Antibody Fv variants against an Agaricales cupin domain protein

The target was the (S)-ureidoglycine aminohydrolase cupin domain-containing protein from Agaricales.

Target sequence, possibly a single domain: MRLRNWKETVAPTIEDTLRDVHPHTLEEGFHWYAPPGQHVWIKCGDEEGKNVKWRQGTIGGEGDMVFCPMGPFRTYEVYYTVKRKEYKVLMTPGLQPELKPDTPEVRELLRQDGVFI

Starting Fv, with the heavy chain (HC) and light chain (LC) each numbered sequentially: VH: QVQLQQSGPRLVRPSQTLSLTCAISGDSITNFRYAWSWIRQSPSRGLEWLGRTYFLYTWKNDYAVSVKSRITVNPDTSRNQFTLQLNSVTPEDTALYYCARLPGLVYIVGDPKKFYWGQGTLVTVSS VL: QSALTQPASVSGSPGQSITISCTGTSSDVGGYFEFNWYQQHPDKAPKVLLYEDSKRRSGVSSRFSGSKSGNTASLTISGLQAEDQADYHCSSWLNIFTEVFGGGTKLTVL

In silico complex, binder last:
Amino acid sequence: MRLRNWKETVAPTIEDTLRDVHPHTLEEGFHWYAPPGQHVWIKCGDEEGKNVKWRQGTIGGEGDMVFCPMGPFRTYEVYYTVKRKEYKVLMTPGLQPELKPDTPEVRELLRQDGVFI
Amino acid sequence: QVQLQQSGPRLVRPSQTLSLTCAISGDSITNFRYAWSWIRQSPSRGLEWLGRTYFLYTWKNDYAVSVKSRITVNPDTSRNQFTLQLNSVTPEDTALYYCARLPGLVYIVGDPKKFYWGQGTLVTVSS
Amino acid sequence: QSALTQPASVSGSPGQSITISCTGTSSDVGGYFEFNWYQQHPDKAPKVLLYEDSKRRSGVSSRFSGSKSGNTASLTISGLQAEDQADYHCSSWLNIFTEVFGGGTKLTVL
Repeated sequence: MRLRNWKETVAPTIEDTLRDVHPHTLEEGFHWYAPPGQHVWIKCGDEEGKNVKWRQGTIGGEGDMVFCPMGPFRTYEVYYTVKRKEYKVLMTPGLQPELKPDTPEVRELLRQDGVFI
Repeated sequence: QVQLQQSGPRLVRPSQTLSLTCAISGDSITNFRYAWSWIRQSPSRGLEWLGRTYFLYTWKNDYAVSVKSRITVNPDTSRNQFTLQLNSVTPEDTALYYCARLPGLVYIVGDPKKFYWGQGTLVTVSS
Repeated sequence: QSALTQPASVSGSPGQSITISCTGTSSDVGGYFEFNWYQQHPDKAPKVLLYEDSKRRSGVSSRFSGSKSGNTASLTISGLQAEDQADYHCSSWLNIFTEVFGGGTKLTVL
């Protein structure tokens, strides 16, 4: 999985980039530019708004640029499945803490929170 | 079959709070695929989105910057309705106010989006 | 001052095609997602015609079509009819927290 620093690209490999930039908690927003098809984690409920948990999802496309005071962001379509129904949700990394990349560091945070991968 | 029925006073004095209610039939206010929105219309400003409330795993609110300091949108799940409160009104807040069910952040892939608007309430702000 | 700019009025004769534009006016990059188009007859609430740039609501004639290029959306009405005389509004999301409407376009059928 590939992460990019939107201000600069300094890492020679994806693994180097991911090692140096990661969230410290699940509650904080985490900003990154996601490639299409990237696996992610999304905190969401079912149709009744129940069974809220972190679920696996996938980035659908390139995303749309969004301007805000903290700098330019991208809004992505994130696809996930609950009870065999496919959902699409609009998410902006960094502004919504409910979206995280699927990285070893995030998986460790999820494991500590009781999510088994 | 979804219907939005508006109610509330049509005359409000300057500096007071404008309060409107939108009752929902044919859907639940907790339907996470939609947002429960307020829009107003005046000859000078056209249609103006004011804000919304919606339920994901908790209630969320988003407000237009122009009114953010004065607006509150509240859901009432027991009555299946939502309210608009706009504080410290001036004559510039005179408008036809609509409630609406507009698409939210979450979609079921392949399902059409369905928009519903209330009948409108003309609110005059005058001494 | 709407963040979406529409012409104030357009006119056409029965049978002609007309196009109404809706352009984002932000000086910043990005921000406008999918566009919706509404038709509003006098004394009525707006009714959606198109959503997701080009998808018609059920029951809307195929004479209505939509497209988007960059921050500009277009509504085209072909085979213009007297009943098409109305106000037309575009809307979009500036970001996932903010919706905006255009200033509206009055269509006159001559």

All structures were computer models, and all effects on binding were predicted from them rather than measured.

1. With HC L105T + LC F97I applied, predicted binding to the target was much reduced from that of the starting design, which remained the template, or best design so far. HC L105 had formed a backbone hydrogen bond with target L90, and LC F97 had rested against target L95 and Q96. Both substitutions removed nonpolar surface, but the candidate could not be placed reliably on the target, so neither could be singled out.

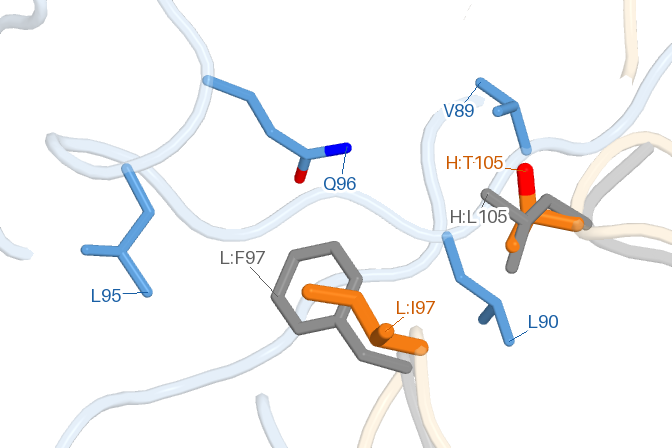
HC L105T + LC F97I near target V89, L90, L95 and Q96, with old side chains gray, new ones orange and target residues blue. Here and below, any dashes link polar atoms that lie close in one sampled model; the description keeps to bonds found in a majority of the models.

2. The binder bearing HC V106W + LC I96H was predicted to engage the target far less tightly than the template did, and was dropped. HC V106 had sat against target Y87 and V89, and LC I96 against target T75 and L90. No trustworthy model of the new complex emerged. A bulky indole may have crowded the first site, or a polar imidazole may have suited the second poorly.

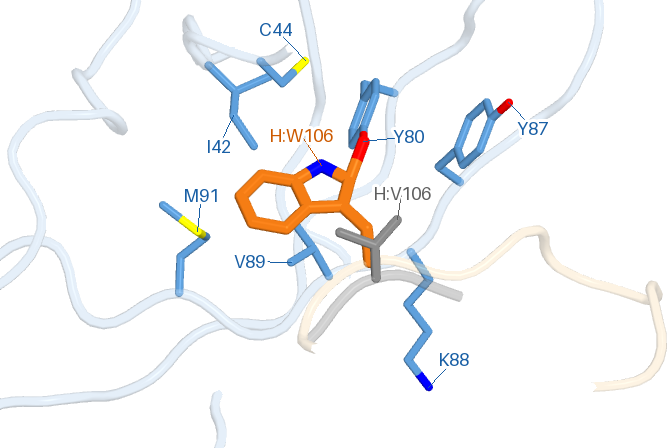
HC V106W among target Y80, Y87, V89 and M91.

3. With HC Y107E, the binder ranked above the template in predicted binding. This CDR-H3 residue kept its backbone hydrogen bond and packing with target K88, while the new carboxylate added a salt bridge to the same lysine. That charge pairing plausibly explained the gain, although HC F32 also picked up contact with target G49. The candidate became the template.

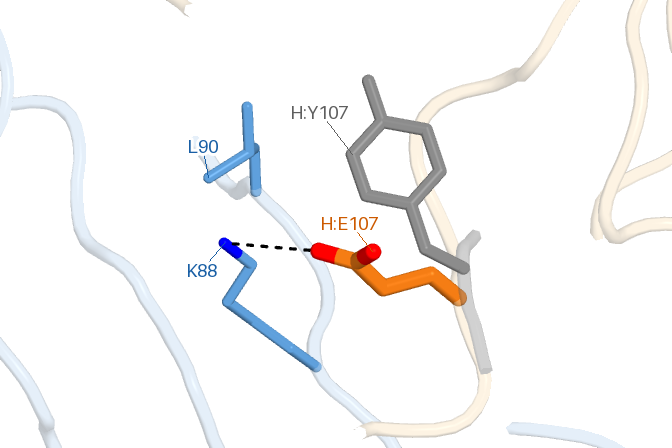
HC Y107E beside target K88 and L90.

4. Taken alone, the HC R33L variant was predicted to bind the target more tightly than the template did, and it was carried forward. The CDR-H1 arginine had lacked a stable partner, and the leucine only grazed target Y87. The binder shifted, however: LC Y32 met target V66 and LC F33 met target M1 and L3, while HC F32 left target D46. The benefit may have come more from this repositioning than from the leucine's own contact.

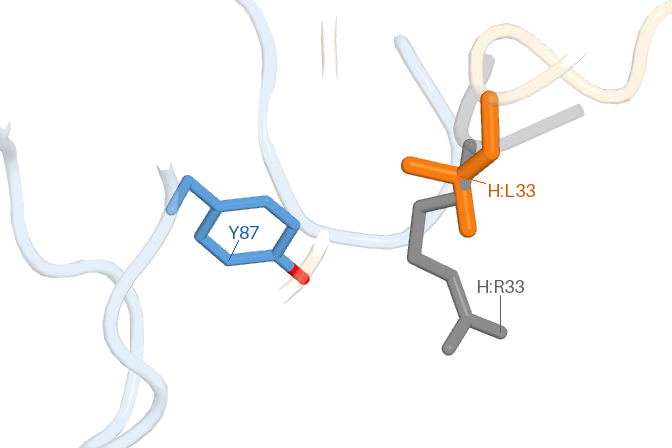
HC R33L beside target Y87.

5. Computationally, the binder carrying LC Y32I + LC W93N bound comparably to the template. LC Y32 had made a backbone hydrogen bond with target R4 and leaned on target V66. In a shifted pose, the isoleucine hydrogen-bonded through its backbone to target D64 and lay against target D64, T75, Y76, E77 and L90. Meanwhile, LC positions 93, 33 and 34 all lost target M1, and LC F33 also lost target L3. Gains and losses may have cancelled, and the template stood.

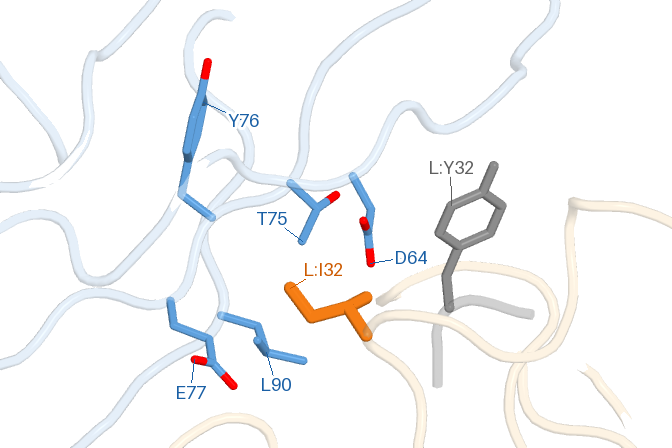
LC Y32I near target D64, T75, Y76, E77 and L90, with the old binder overlaid on the new pose.

6. With LC E52Q applied, predicted binding was maintained. Neither glutamate nor glutamine at this CDR-L2 position made lasting contact with the target, so removing the negative charge apparently had little to act on. The substitution was not kept.

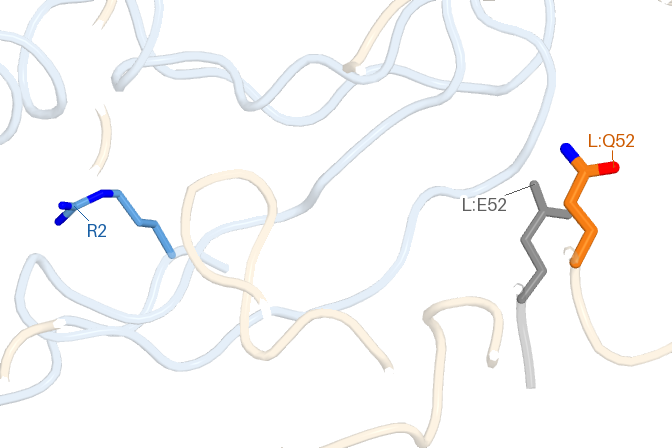
LC E52Q shown with target R2.

7. The binder bearing HC F32I + HC Y57S was modelled as engaging the target more tightly than the template did. HC F32 had lain across target E47, E48, G49 and Y87, whereas isoleucine fitted against target G45 and E47 and formed a backbone hydrogen bond with the latter. Nearby, HC T30 gained hydrogen bonds to the backbone of target E48 and G49, and HC L33 reached target E47. In CDR-H2, serine preserved the tyrosine's packing and hydrogen bond with target E98 while exchanging target V52 for K43. Smaller side chains may have let the two backbones approach, though neither substitution was tested alone. Both entered the template.

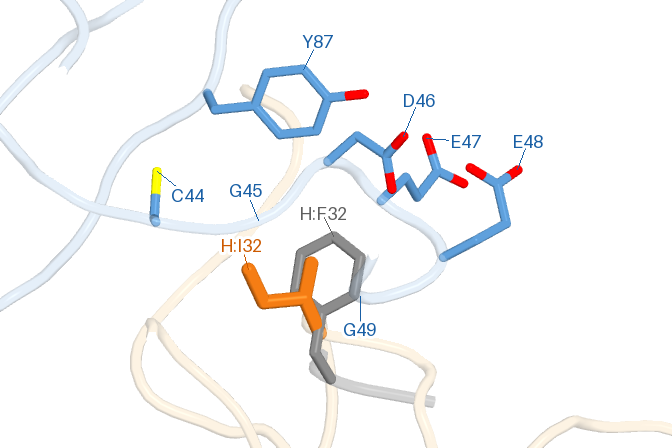
HC F32I beside target residues C44 to G49 and Y87.

8. With HC L105W + HC V106E, the binder ranked below the template in predicted binding, and it was set aside. The tryptophan kept the backbone hydrogen bond to target L90 and added packing there. The glutamate retained target V89 but traded target Y87 for packing and a hydrogen bond with target Y80. Elsewhere, HC I32 moved from target G45 to D46, and HC L56 met target M91. Placing a carboxylate among aromatic and aliphatic groups strips it of water, a cost that may have outweighed the new contacts, but the tryptophan's bulk could also have mattered.

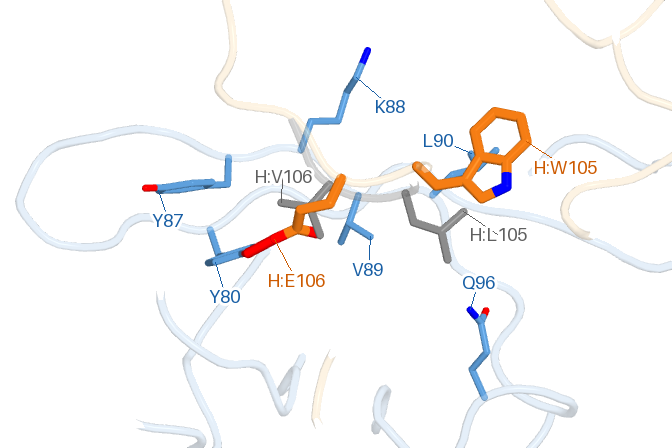
HC L105W + HC V106E near target Y80, Y87, V89 and L90.

9. On its own, the HC F55Y variant was expected to bind as tightly as the template. Either ring at this CDR-H2 position rested on target G49 and V52, and the added hydroxyl found no hydrogen-bonding partner on the target. The template kept phenylalanine.

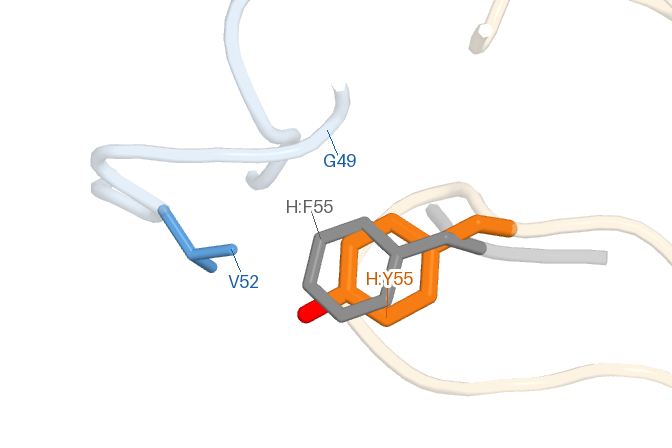
HC F55Y beside target G49 and V52.

10. In the computed comparison, the binder carrying LC N95L bound about as well as the template. The CDR-L3 asparagine had only brushed target C68, while leucine settled against target V66, and HC V109 gained contact with target K88. The extra packing brought no evident benefit, for reasons the contacts did not reveal, and the template was unchanged.

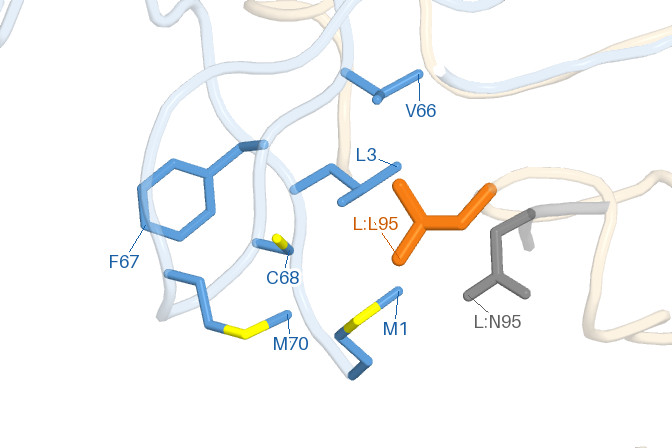
LC N95L near target V66, F67 and C68.

11. With HC K60N + HC V106Q applied, predicted binding was reduced. The short, neutral asparagine lost the CDR-H2 salt bridge to target E98 and found no replacement. The glutamine still touched target V89 but no longer Y87. New contacts from HC I32 to target D46 and HC L56 to target M91 evidently did not compensate. The lost charge pair, another polar residue at HC 106, or both could have been responsible, and neither substitution was retained.

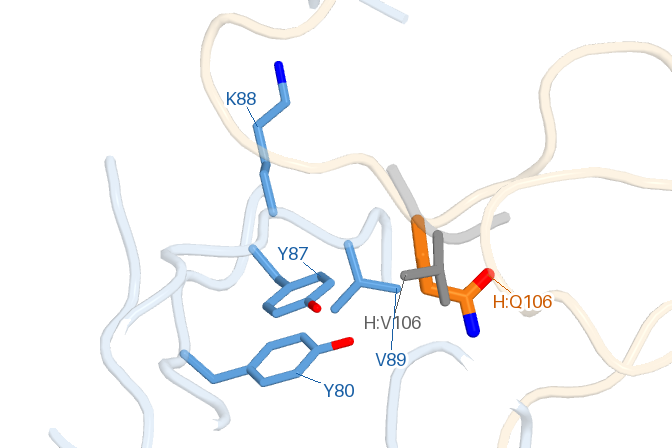
HC V106Q near target Y80, Y87, K88 and V89.

12. The binder bearing HC L33I was expected to engage the target as tightly as the template did. Both isomers contacted target E47 and Y87, and leucine stayed. HC V106 lost its contact with target Y87 at no apparent cost, which suggested that losing this contact was not enough to explain candidates 8 and 11.

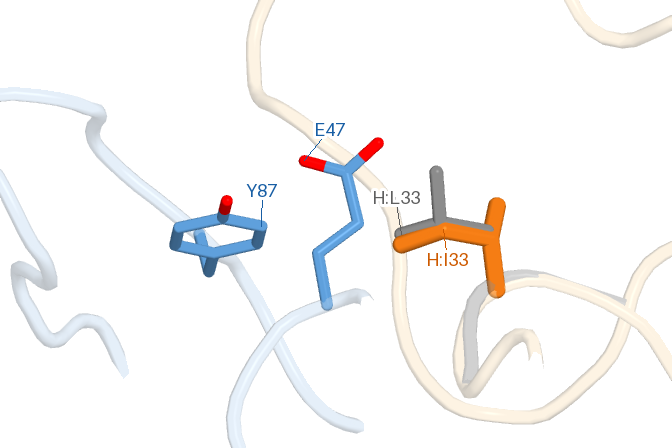
HC L33I beside target E47 and Y87.

13. With HC N31D + LC D28I, the binder ranked alongside the template in modelled binding. Aspartate at HC 31, like asparagine, only skimmed target E47 and E48, perhaps too loosely for charge repulsion to matter. In CDR-L1, isoleucine made a glancing contact with target P69, where aspartate had held no steady partner. Neither peripheral substitution was adopted.

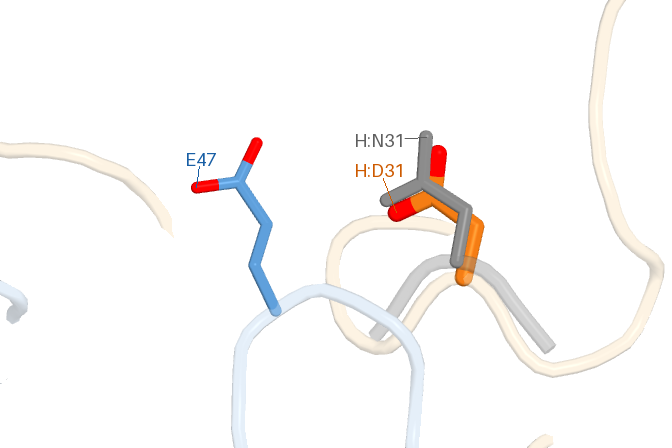
HC N31D beside target E47.

14. Taken alone, the HC T30I variant was predicted to match the template in binding. Threonine's hydrogen bonds to the backbone of target E48 and G49 gave way to isoleucine packing on target G49. Either the packing compensated or those bonds contributed little, as is common when water can offer similar ones. Threonine remained in the template.

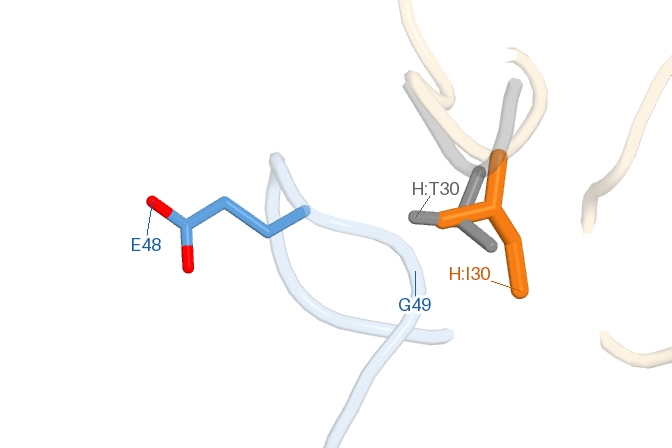
HC T30I beside target E48 and G49.

15. Computationally, the binder carrying HC I108L bound on a par with the template, which was retained. Leucine preserved this CDR-H3 position's contact with target Y87 and also reached target K85, while LC Y32 met target D64. Either aliphatic shape seemed adequate against the tyrosine.

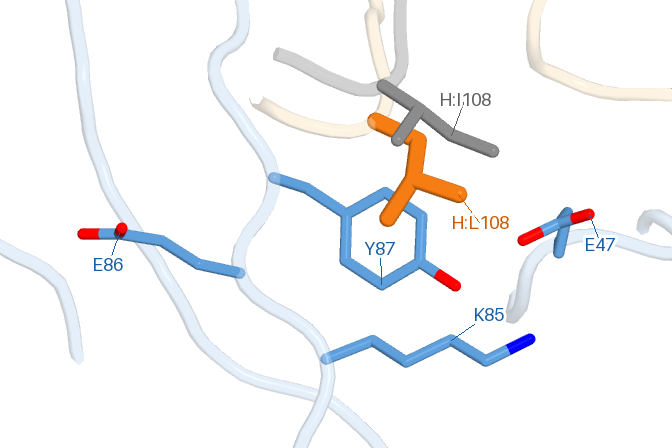
HC I108L near target K85, E86 and Y87.

16. With LC F97L applied, predicted binding was preserved. The CDR-L3 phenylalanine had rested on target L95 and Q96, and leucine made no persistent contact in its place. That packing thus appeared dispensable, hinting that loss of the ring alone did not account for candidate 1. The template kept phenylalanine.

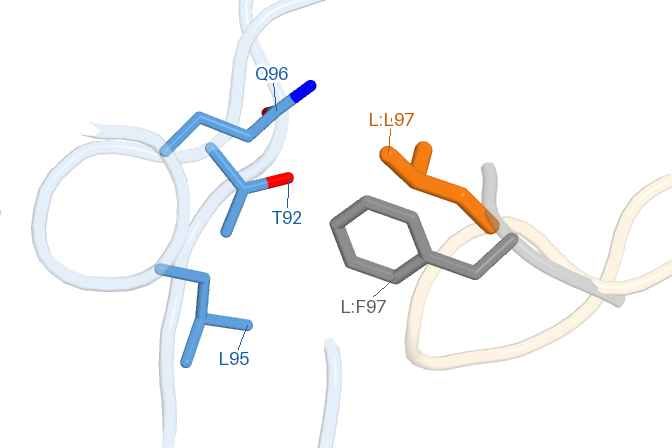
LC F97L near target T92, L95 and Q96.

17. The binder bearing HC T58F + LC I96L was predicted to engage the target about as tightly as the template did. HC T58 had only grazed target E98, and phenylalanine did little more at target P97 and E98. Leucine at LC 96 kept target L90 while exchanging target T75 for M1 and M91, plausibly an even trade of packing. The template did not change.

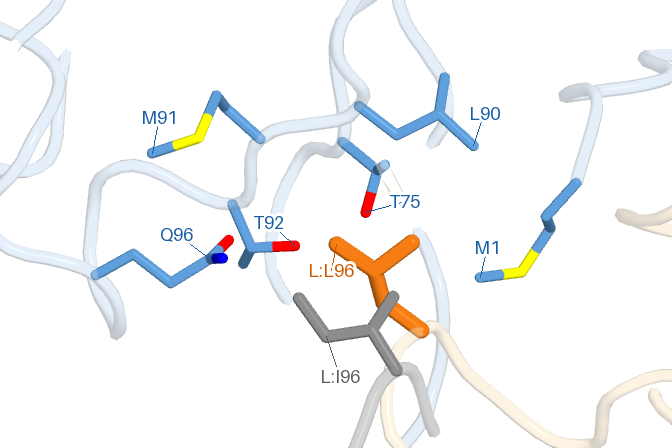
LC I96L among target M1, T75, L90 and M91.

The best design overall was candidate 7, carrying HC F32I + HC R33L + HC Y57S + HC Y107E. It was predicted to bind far better than the starting design, and its interface was modelled with confidence.

Final sequence: VH: QVQLQQSGPRLVRPSQTLSLTCAISGDSITNILYAWSWIRQSPSRGLEWLGRTYFLSTWKNDYAVSVKSRITVNPDTSRNQFTLQLNSVTPEDTALYYCARLPGLVEIVGDPKKFYWGQGTLVTVSS VL: QSALTQPASVSGSPGQSITISCTGTSSDVGGYFEFNWYQQHPDKAPKVLLYEDSKRRSGVSSRFSGSKSGNTASLTISGLQAEDQADYHCSSWLNIFTEVFGGGTKLTVL

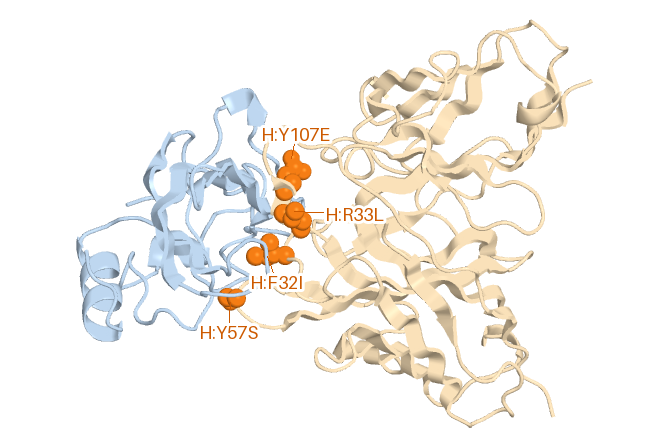
The whole final complex, with the target pale blue, the binder pale orange and side chains that differ from the start as orange spheres.

The predictions favored a binder whose CDR-H3 paired with the target strand from E86 to L90, through backbone hydrogen bonds at HC 105, 107 and 109. Along it, they favored glutamate at HC 107 opposite target K88, with aliphatic side chains at HC 106, 108 and 109 covering target Y79, Y87 and V89. In CDR-H1, the preferred design set aliphatic residues at HC 32 and 33 against the target loop around E47. In CDR-H2, it placed an aromatic ring at HC 55 on target G49 and V52, bonded the backbone of HC L56 to target G45, and met target E98 with a small hydroxyl residue at HC 57 and a lysine at HC 60. The light chain tolerated several substitutions, with either isoleucine or leucine at LC 96 covering target L90.

The predictions argued most consistently against bulky or polar replacements for HC V106. They also gave reason to avoid replacing HC L105, removing the charge of HC K60 or putting histidine at LC 96, although all of these cautions rested on paired substitutions. Simply adding contacts at the rim of the interface did not reliably improve predicted binding.